An aspartate on one helix of the target, a DUF6942 family protein from Gammaproteobacteria, sat amid a cluster of basic side chains from the starting nanobody. A glutamate followed one turn later, and then a glycine, shortly before the helix gave way to the C-terminal tail.

Target sequence: MSHLVGLGDSNFRLAIYIENRPPLDEYQNLMSLRPMQSGEISHIAQSTGNHWRKIFNVYAKLIDQLWPSAYNSWQDYRDHKLLQAGSQLALLFSKPDISVAGRIHVIAGKGYAAKLGYDIEKLSQPVVEGGKDFGVSVDQSLIVIPYLDYRQLSNAKIDLLVELIGQLTPSGQ

Starting nanobody: DVQLQESGGGLVQAGGSLRLSCAASGSDFEPYRAGWWRQAPGKEREFVARIKSDGSIRLADSVKGRFTISIDSAENTLALQMNRLKPEDTAVYYCFANAGDFYWGQGTQVTVSS

The two are predicted to dock like this:
Amino acid sequence: MSHLVGLGDSNFRLAIYIENRPPLDEYQNLMSLRPMQSGEISHIAQSTGNHWRKIFNVYAKLIDQLWPSAYNSWQDYRDHKLLQAGSQLALLFSKPDISVAGRIHVIAGKGYAAKLGYDIEKLSQPVVEGGKDFGVSVDQSLIVIPYLDYRQLSNAKIDLLVELIGQLTPSGQ
Amino acid sequence: DVQLQESGGGLVQAGGSLRLSCAASGSDFEPYRAGWWRQAPGKEREFVARIKSDGSIRLADSVKGRFTISIDSAENTLALQMNRLKPEDTAVYYCFANAGDFYWGQGTQVTVSS
Repeated sequence: MSHLVGLGDSNFRLAIYIENRPPLDEYQNLMSLRPMQSGEISHIAQSTGNHWRKIFNVYAKLIDQLWPSAYNSWQDYRDHKLLQAGSQLALLFSKPDISVAGRIHVIAGKGYAAKLGYDIEKLSQPVVEGGKDFGVSVDQSLIVIPYLDYRQLSNAKIDLLVELIGQLTPSGQ
Repeated sequence: DVQLQESGGGLVQAGGSLRLSCAASGSDFEPYRAGWWRQAPGKEREFVARIKSDGSIRLADSVKGRFTISIDSAENTLALQMNRLKPEDTAVYYCFANAGDFYWGQGTQVTVSS
């Protein structure tokens, strides 16, 4: 059993793994996985600046396209549900534990993925437009993606990522 | 309990055409995006085409100008018209749909002989 550290729902079906933590003592010293609270994302963005605002925005945009909700916008979803209890999502600072079935693992950044032992050379790059920036392992339910930054993971690449995540969820098995 | 079922596959000579169809068996099935992937023997599954509920279309570069994706609103079925087929198009073709969860069909074989 690996020890999980991060923000989100302990009953997650999808996790994004990221190398850095918000530069606030609470997150730097975090030792477990815990749900976020309403307003917490906004607080992090206000306290630390645009870097973390962009990360949460990209995450919210991805989920809004992947699993649309009753919220009026991806911004409303970000503020009221993303990474909170019941969201089934996590943002993890610890390494993936692929031993737990039914989870999708998304590693943000080729460099970080390589440090974790998930070299793109050992993963397949899907034969799709823009797919060279992604690495996929179907049997590990794992994808390496560009870092969570609008310039690296544009709306077009988010659209592609949704299709790739679908490839990992074989309902017809 | 939604099931997707492909039809229209088969054997065709190079230069020929096939039309694949995909039908959903569940009630109240309203996907946001639907499309086709294919898998040739010994290769990874690859994207072919998708259409979103807003009408936007994405096609793989290898099929642009030859394949057309559409929704038949009268039959509520997804279609893939495949023209000027090449031996390289030989694969099992899977339809998919995203309607909150992802659904995949069982696949239909397309074989293009030279």

All structures here were computed, and the effect of each change was inferred from how a prediction rated the interface, with nothing measured. Numbering runs sequentially along each chain and follows no antibody scheme.

The aspartate, target D159, formed salt bridges with binder R33 in CDR1 and R50, K52 and R58 in CDR2. R33 and R50 also paired with target E163. The binder's CDR3 lay against target L66, W67 and G166 and reached the tail. Each variant was compared with its parent, the best design up to that point.

F96H, at the base of CDR3, gave a large predicted gain. The phenylalanine had rested on target E163, whereas the histidine lay against G166 and hydrogen-bonded to its backbone. Glycine leaves the main chain accessible, which may have suited a polar ring. Elsewhere, binder R33 gained a hydrogen bond to target Q65 and R58 settled onto target L160, so the benefit may not have been purely local. This variant became the parent.

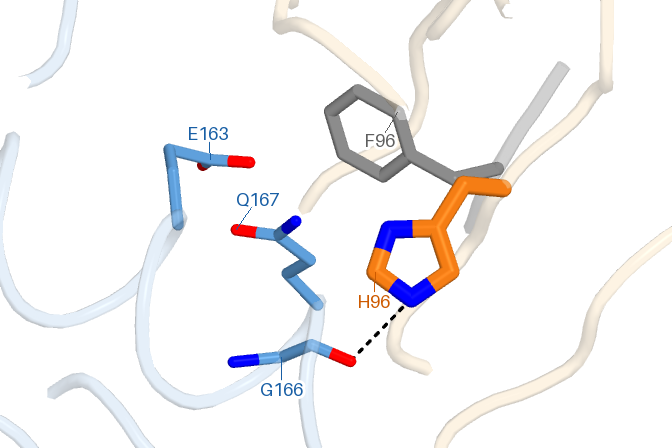
F96H, with the old side chain in gray, the new one in orange and target E163, G166 and Q167 in blue. These views use one predicted model apiece and draw its polar contacts as dashes; the discussion ignores those that don't recur across predictions.

R33I in CDR1 was predicted to be strongly deleterious. The arginine had bridged target D159 and E163, hydrogen-bonded to Q65 and leaned on V162. Isoleucine could offer only the nonpolar part of that, probably too little, and the nanobody could no longer be placed reliably.

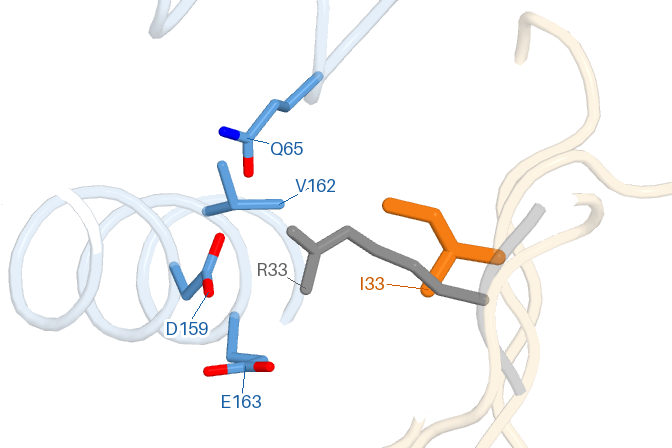
R33I beside target Q65, D159, V162 and E163.

R58Y in CDR2 brought a large predicted loss. R58 had paired with target D159, lain against L160 and hydrogen-bonded to the backbone of A156. No dependable complex emerged, suggesting that a neutral ring was a poor substitute for a flexible cation here.

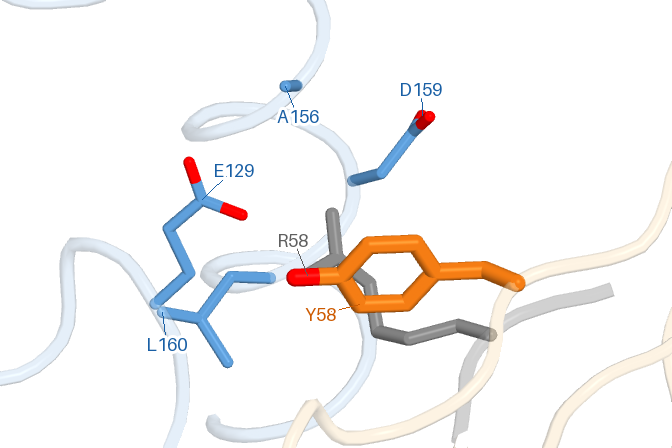
R58Y near target E129, A156, D159 and L160.

For F102Y in CDR3, the prediction was a steep loss. The phenylalanine had nestled among target L66, W67, G166 and T169. An added hydroxyl might have been crowded or left without a partner there, although the variant's structure was too uncertain to tell.

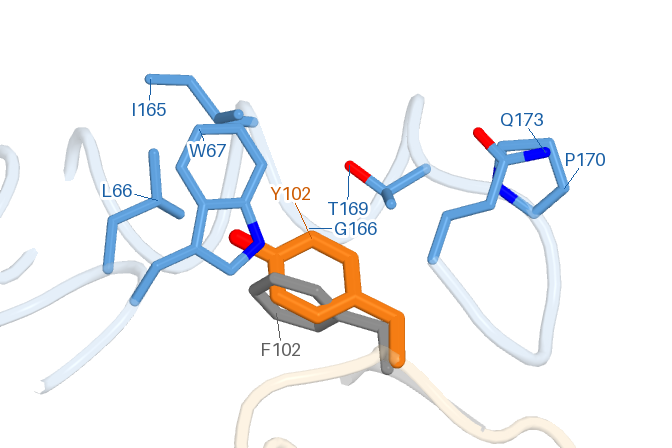
F102Y laid onto the parent's pose, among target L66, W67, G166 and T169.

Y32F, R50H and R58N together were predicted to be highly deleterious, and left the binding mode unresolved. Binder Y32 had rested on target P68, while the arginines had engaged D159, with R50 also reaching E163. Lost positive charge was a likely cause, but the individual effects could not be separated.

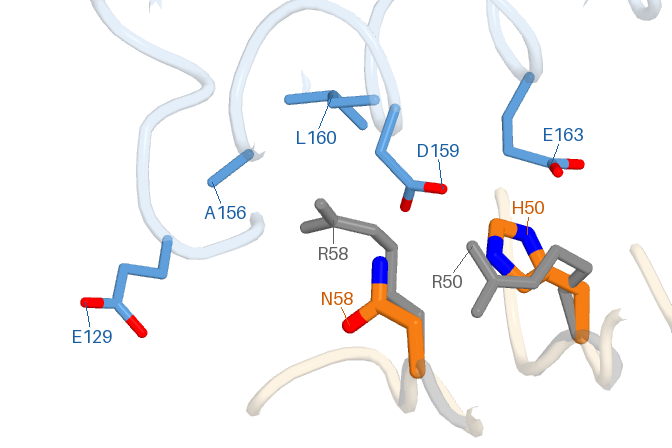
R58N and R50H overlaid on the parent's pose, with target A156, D159, L160 and E163.

Combining R33H, R58P and D101G produced a large predicted loss, with no trustworthy placement. Arginines facing target D159 were again removed, proline restricted the CDR2 backbone, and binder D101 gave up the side chain that had lain along target G172 and Q173. Any of these could have contributed.

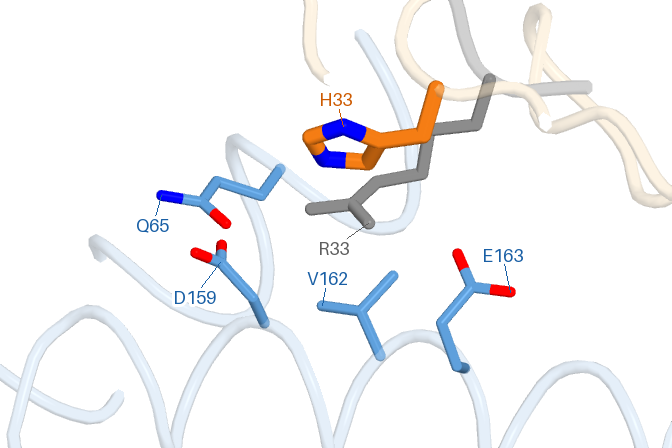
R33H with target Q65, D159, V162 and E163.

A variant carrying Y32R, F102I and Y103Q was predicted to fare far worse than the parent. It removed aromatic rings from target P68, from the hollow beside L66 and W67, and from a glancing contact with the tail. Poorer packing was plausible, but there was no reliable model in which to check it.

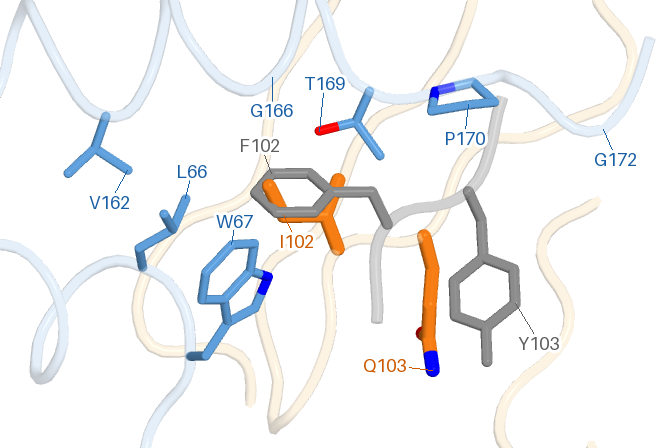
F102I and Y103Q near target L66, W67, G166, T169 and G172.

R33H, R58V and F102M led to a heavy predicted loss and an undetermined orientation. Binder positions 33 and 58 lost the arginines that had paired with target D159, and a flexible chain replaced the ring against L66 and W67. This said little about methionine on its own.

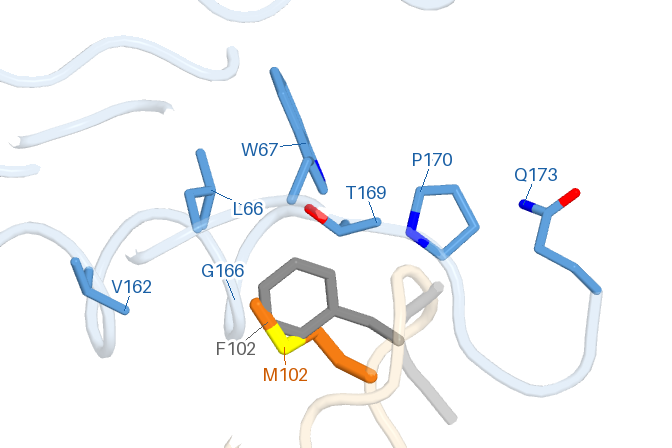
F102M among target L66, W67, V162, G166 and T169.

F102W was predicted to be strongly beneficial. Tryptophan kept the packing against target L66, W67, G166 and T169 and the main-chain hydrogen bonds to G172 and Q173. It also reached V162 and hydrogen-bonded to the backbone of L66, while binder W37 lost touch with target L164. The contrast with tyrosine suggested that geometry mattered: the indole offered a broader surface and a donor on the side of the ring system instead of at its tip. The new parent carried F96H and F102W.

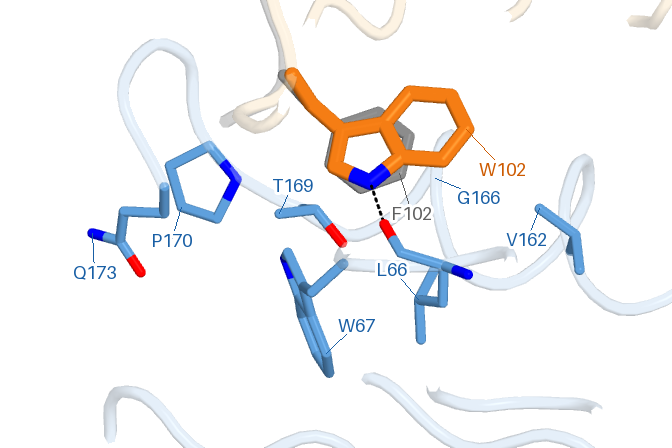
F102W surrounded by target L66, W67, V162, G166 and T169.

G100E in CDR3 caused a large predicted loss. The glycine had only brushed target L66, W67 and P68, and the variant had no convincing arrangement, so contacts did not explain the result. The loop may have needed glycine's small size or backbone freedom.

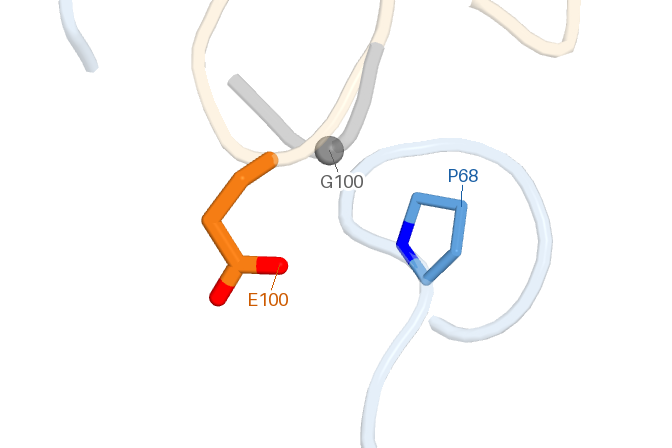
G100E placed on the parent's pose, next to target P68.

With Y103N came a sharp predicted loss. In this parent, binder Y103 lay against G172 in the target's tail. Asparagine may have been too small to cover that backbone or to support CDR3, though its own contacts could not be established.

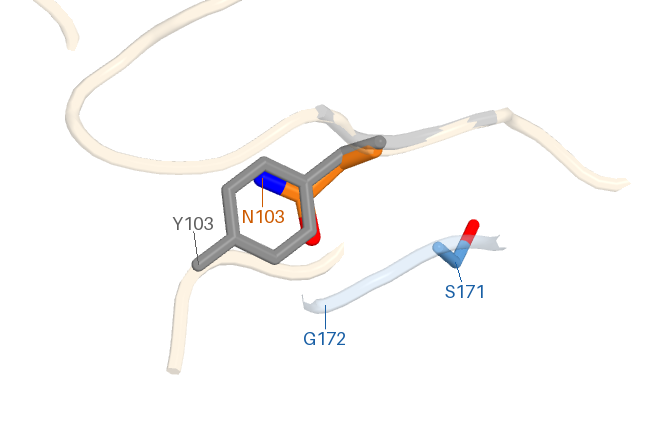
Y103N superimposed on the parent's pose, beside target S171 and G172.

Y32W in CDR1 was predicted to be very deleterious. Tyrosine had sat against target P68, a common pairing of aromatic ring and proline. With tryptophan the complex was poorly defined, perhaps because the larger ring did not fit the same space.

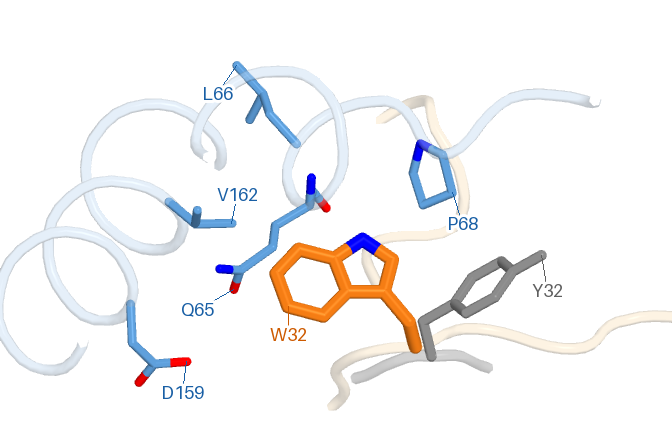
Y32W laid onto the parent's pose, with target Q65, L66, P68, D159 and V162.

D101G was predicted to be neutral. The aspartate had contacted target G172 and Q173, while glycine merely grazed Q173, so that side-chain packing apparently contributed little. The parent was kept, with D101 in place.

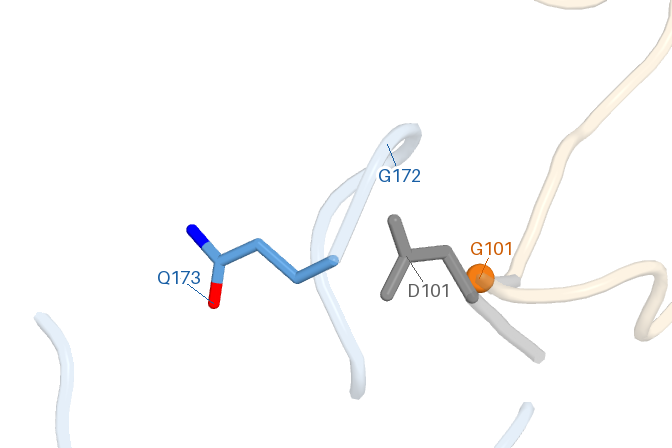
D101G alongside target G172 and Q173.

R33I, R58D and L59I together gave a large predicted loss and no credible docking. Binder L59 had scarcely met target V128, but the arginines had been paired with D159. R33I had already been damaging alone in an earlier parent, and an aspartate at 58 probably added charge repulsion.

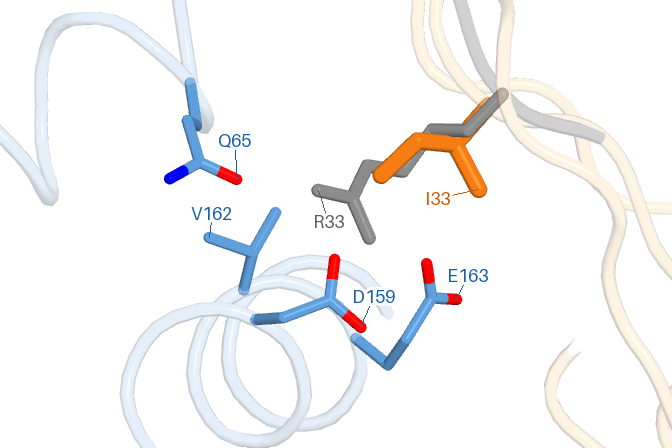
R33I overlaid on the parent's pose, facing target Q65, D159, V162 and E163.

H96Q was predicted to be strongly deleterious. Histidine had both packed against target G166 and hydrogen-bonded to it, whereas the glutamine variant could not be positioned with confidence. Glutamine can also donate a hydrogen bond, so the missing feature may have been the ring.

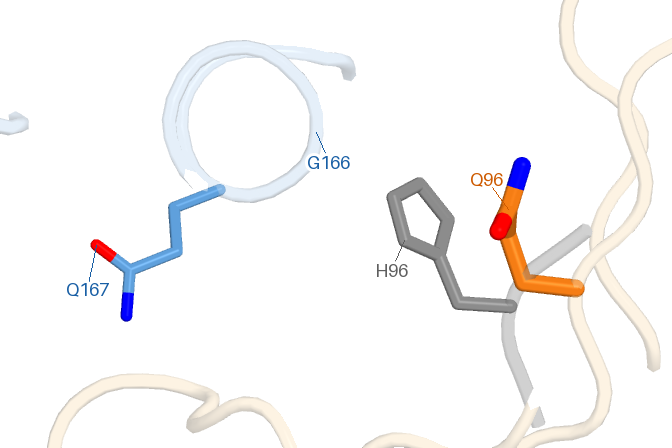
H96Q next to target G166 and Q167.

A large predicted loss followed N98M in CDR3. The asparagine's hydrogen bond to the backbone of target L66 gave way to nonpolar contact with L66 and V162. Binder Y32 picked up a bond to that backbone, but D101 left the target's tail and binder D61 came near the like-charged target E129. Extra packing seemingly did not make up for a short, well-placed polar group.

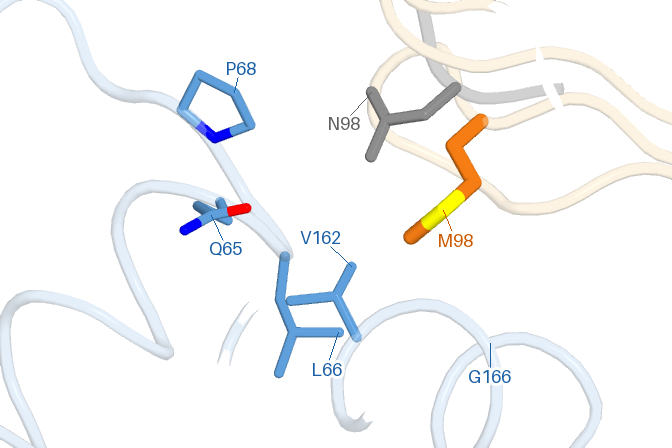
N98M among target Q65, L66, P68, V162 and G166.

P31A, H96F and A99Y together yielded a predicted gain, and all were carried forward. The contacts did not account for it. Binder positions 31 and 99 had no persistent contact with the target before or after, and the restored F96 gave up the bond to target G166 and only skimmed E163. Some contacts with target V128 and Q173 also disappeared. An effect on loop shape was possible, but no single change could be credited.

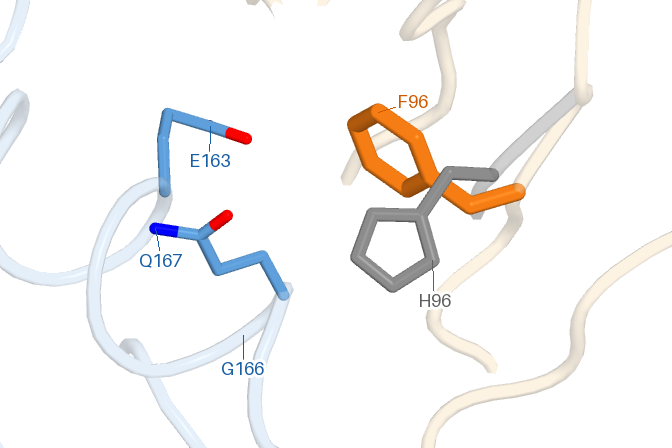
H96F with target E163, G166 and Q167.

Y32I, N98F and G100M were jointly predicted to be highly deleterious. Binder position 32 lost its contact with target P68, and M100 found no stable partner. F98 lay on target W67 and P68 but lacked the hydrogen bond to L66, echoing N98M. Contacts with target V128 and Q173 returned without rescuing the variant, and the parent stood.

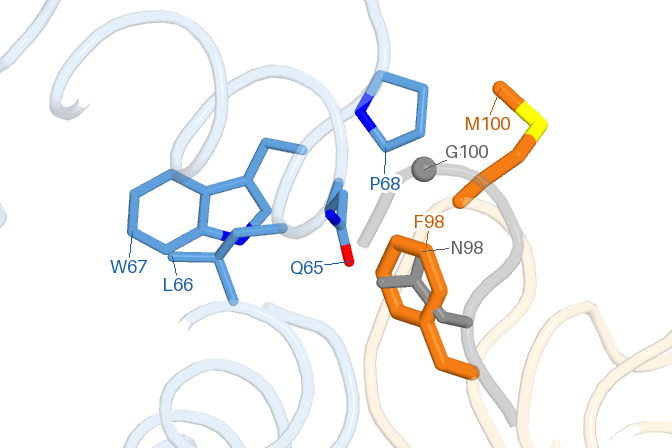
N98F and G100M near target Q65, L66, W67 and P68.

The best design overall carried P31A, A99Y and F102W, with position 96 back at its original phenylalanine. It showed a large predicted gain over the start, and its interface was modelled with confidence.

Final nanobody: DVQLQESGGGLVQAGGSLRLSCAASGSDFEAYRAGWWRQAPGKEREFVARIKSDGSIRLADSVKGRFTISIDSAENTLALQMNRLKPEDTAVYYCFANYGDWYWGQGTQVTVSS

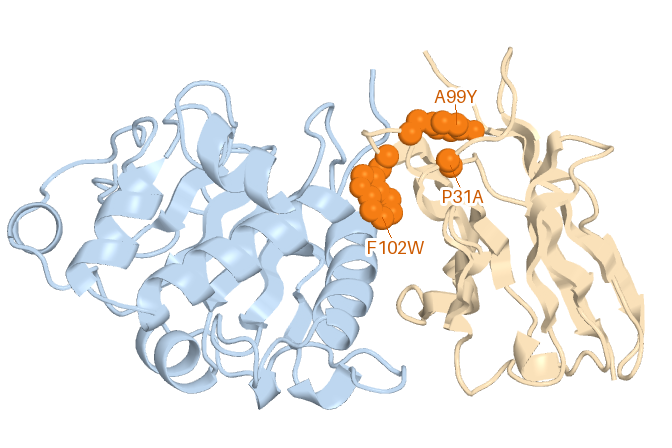
The whole final complex, with the target in pale blue, the binder in pale orange and side chains that differ from the start as orange spheres.

Against this target, the predictions favored a basic cluster of binder R33, R50, K52 and R58 facing target D159 and E163. Single changes supported the arginines at 33 and 58, while the case for R50 and K52 rested mainly on their contacts. Tryptophan was the preferred residue at binder 102, where it lay between target L66, V162, G166 and T169 and bonded to the L66 backbone. Around it, the predictions favored asparagine at 98 for that same backbone, glycine at 100, and tyrosines at 32 and 103 against target P68 and G172. Framework W37 and W104 added packing on the helix but were never varied.

Binder position 96 appeared to suit a ring, either histidine or phenylalanine depending on the background, and 101 tolerated glycine. The changes to avoid, as far as the predictions went, were removing positive charge opposite the acidic helix, trading N98 for a hydrophobic residue, enlarging Y32 or G100, shrinking Y103, and putting tyrosine at 102.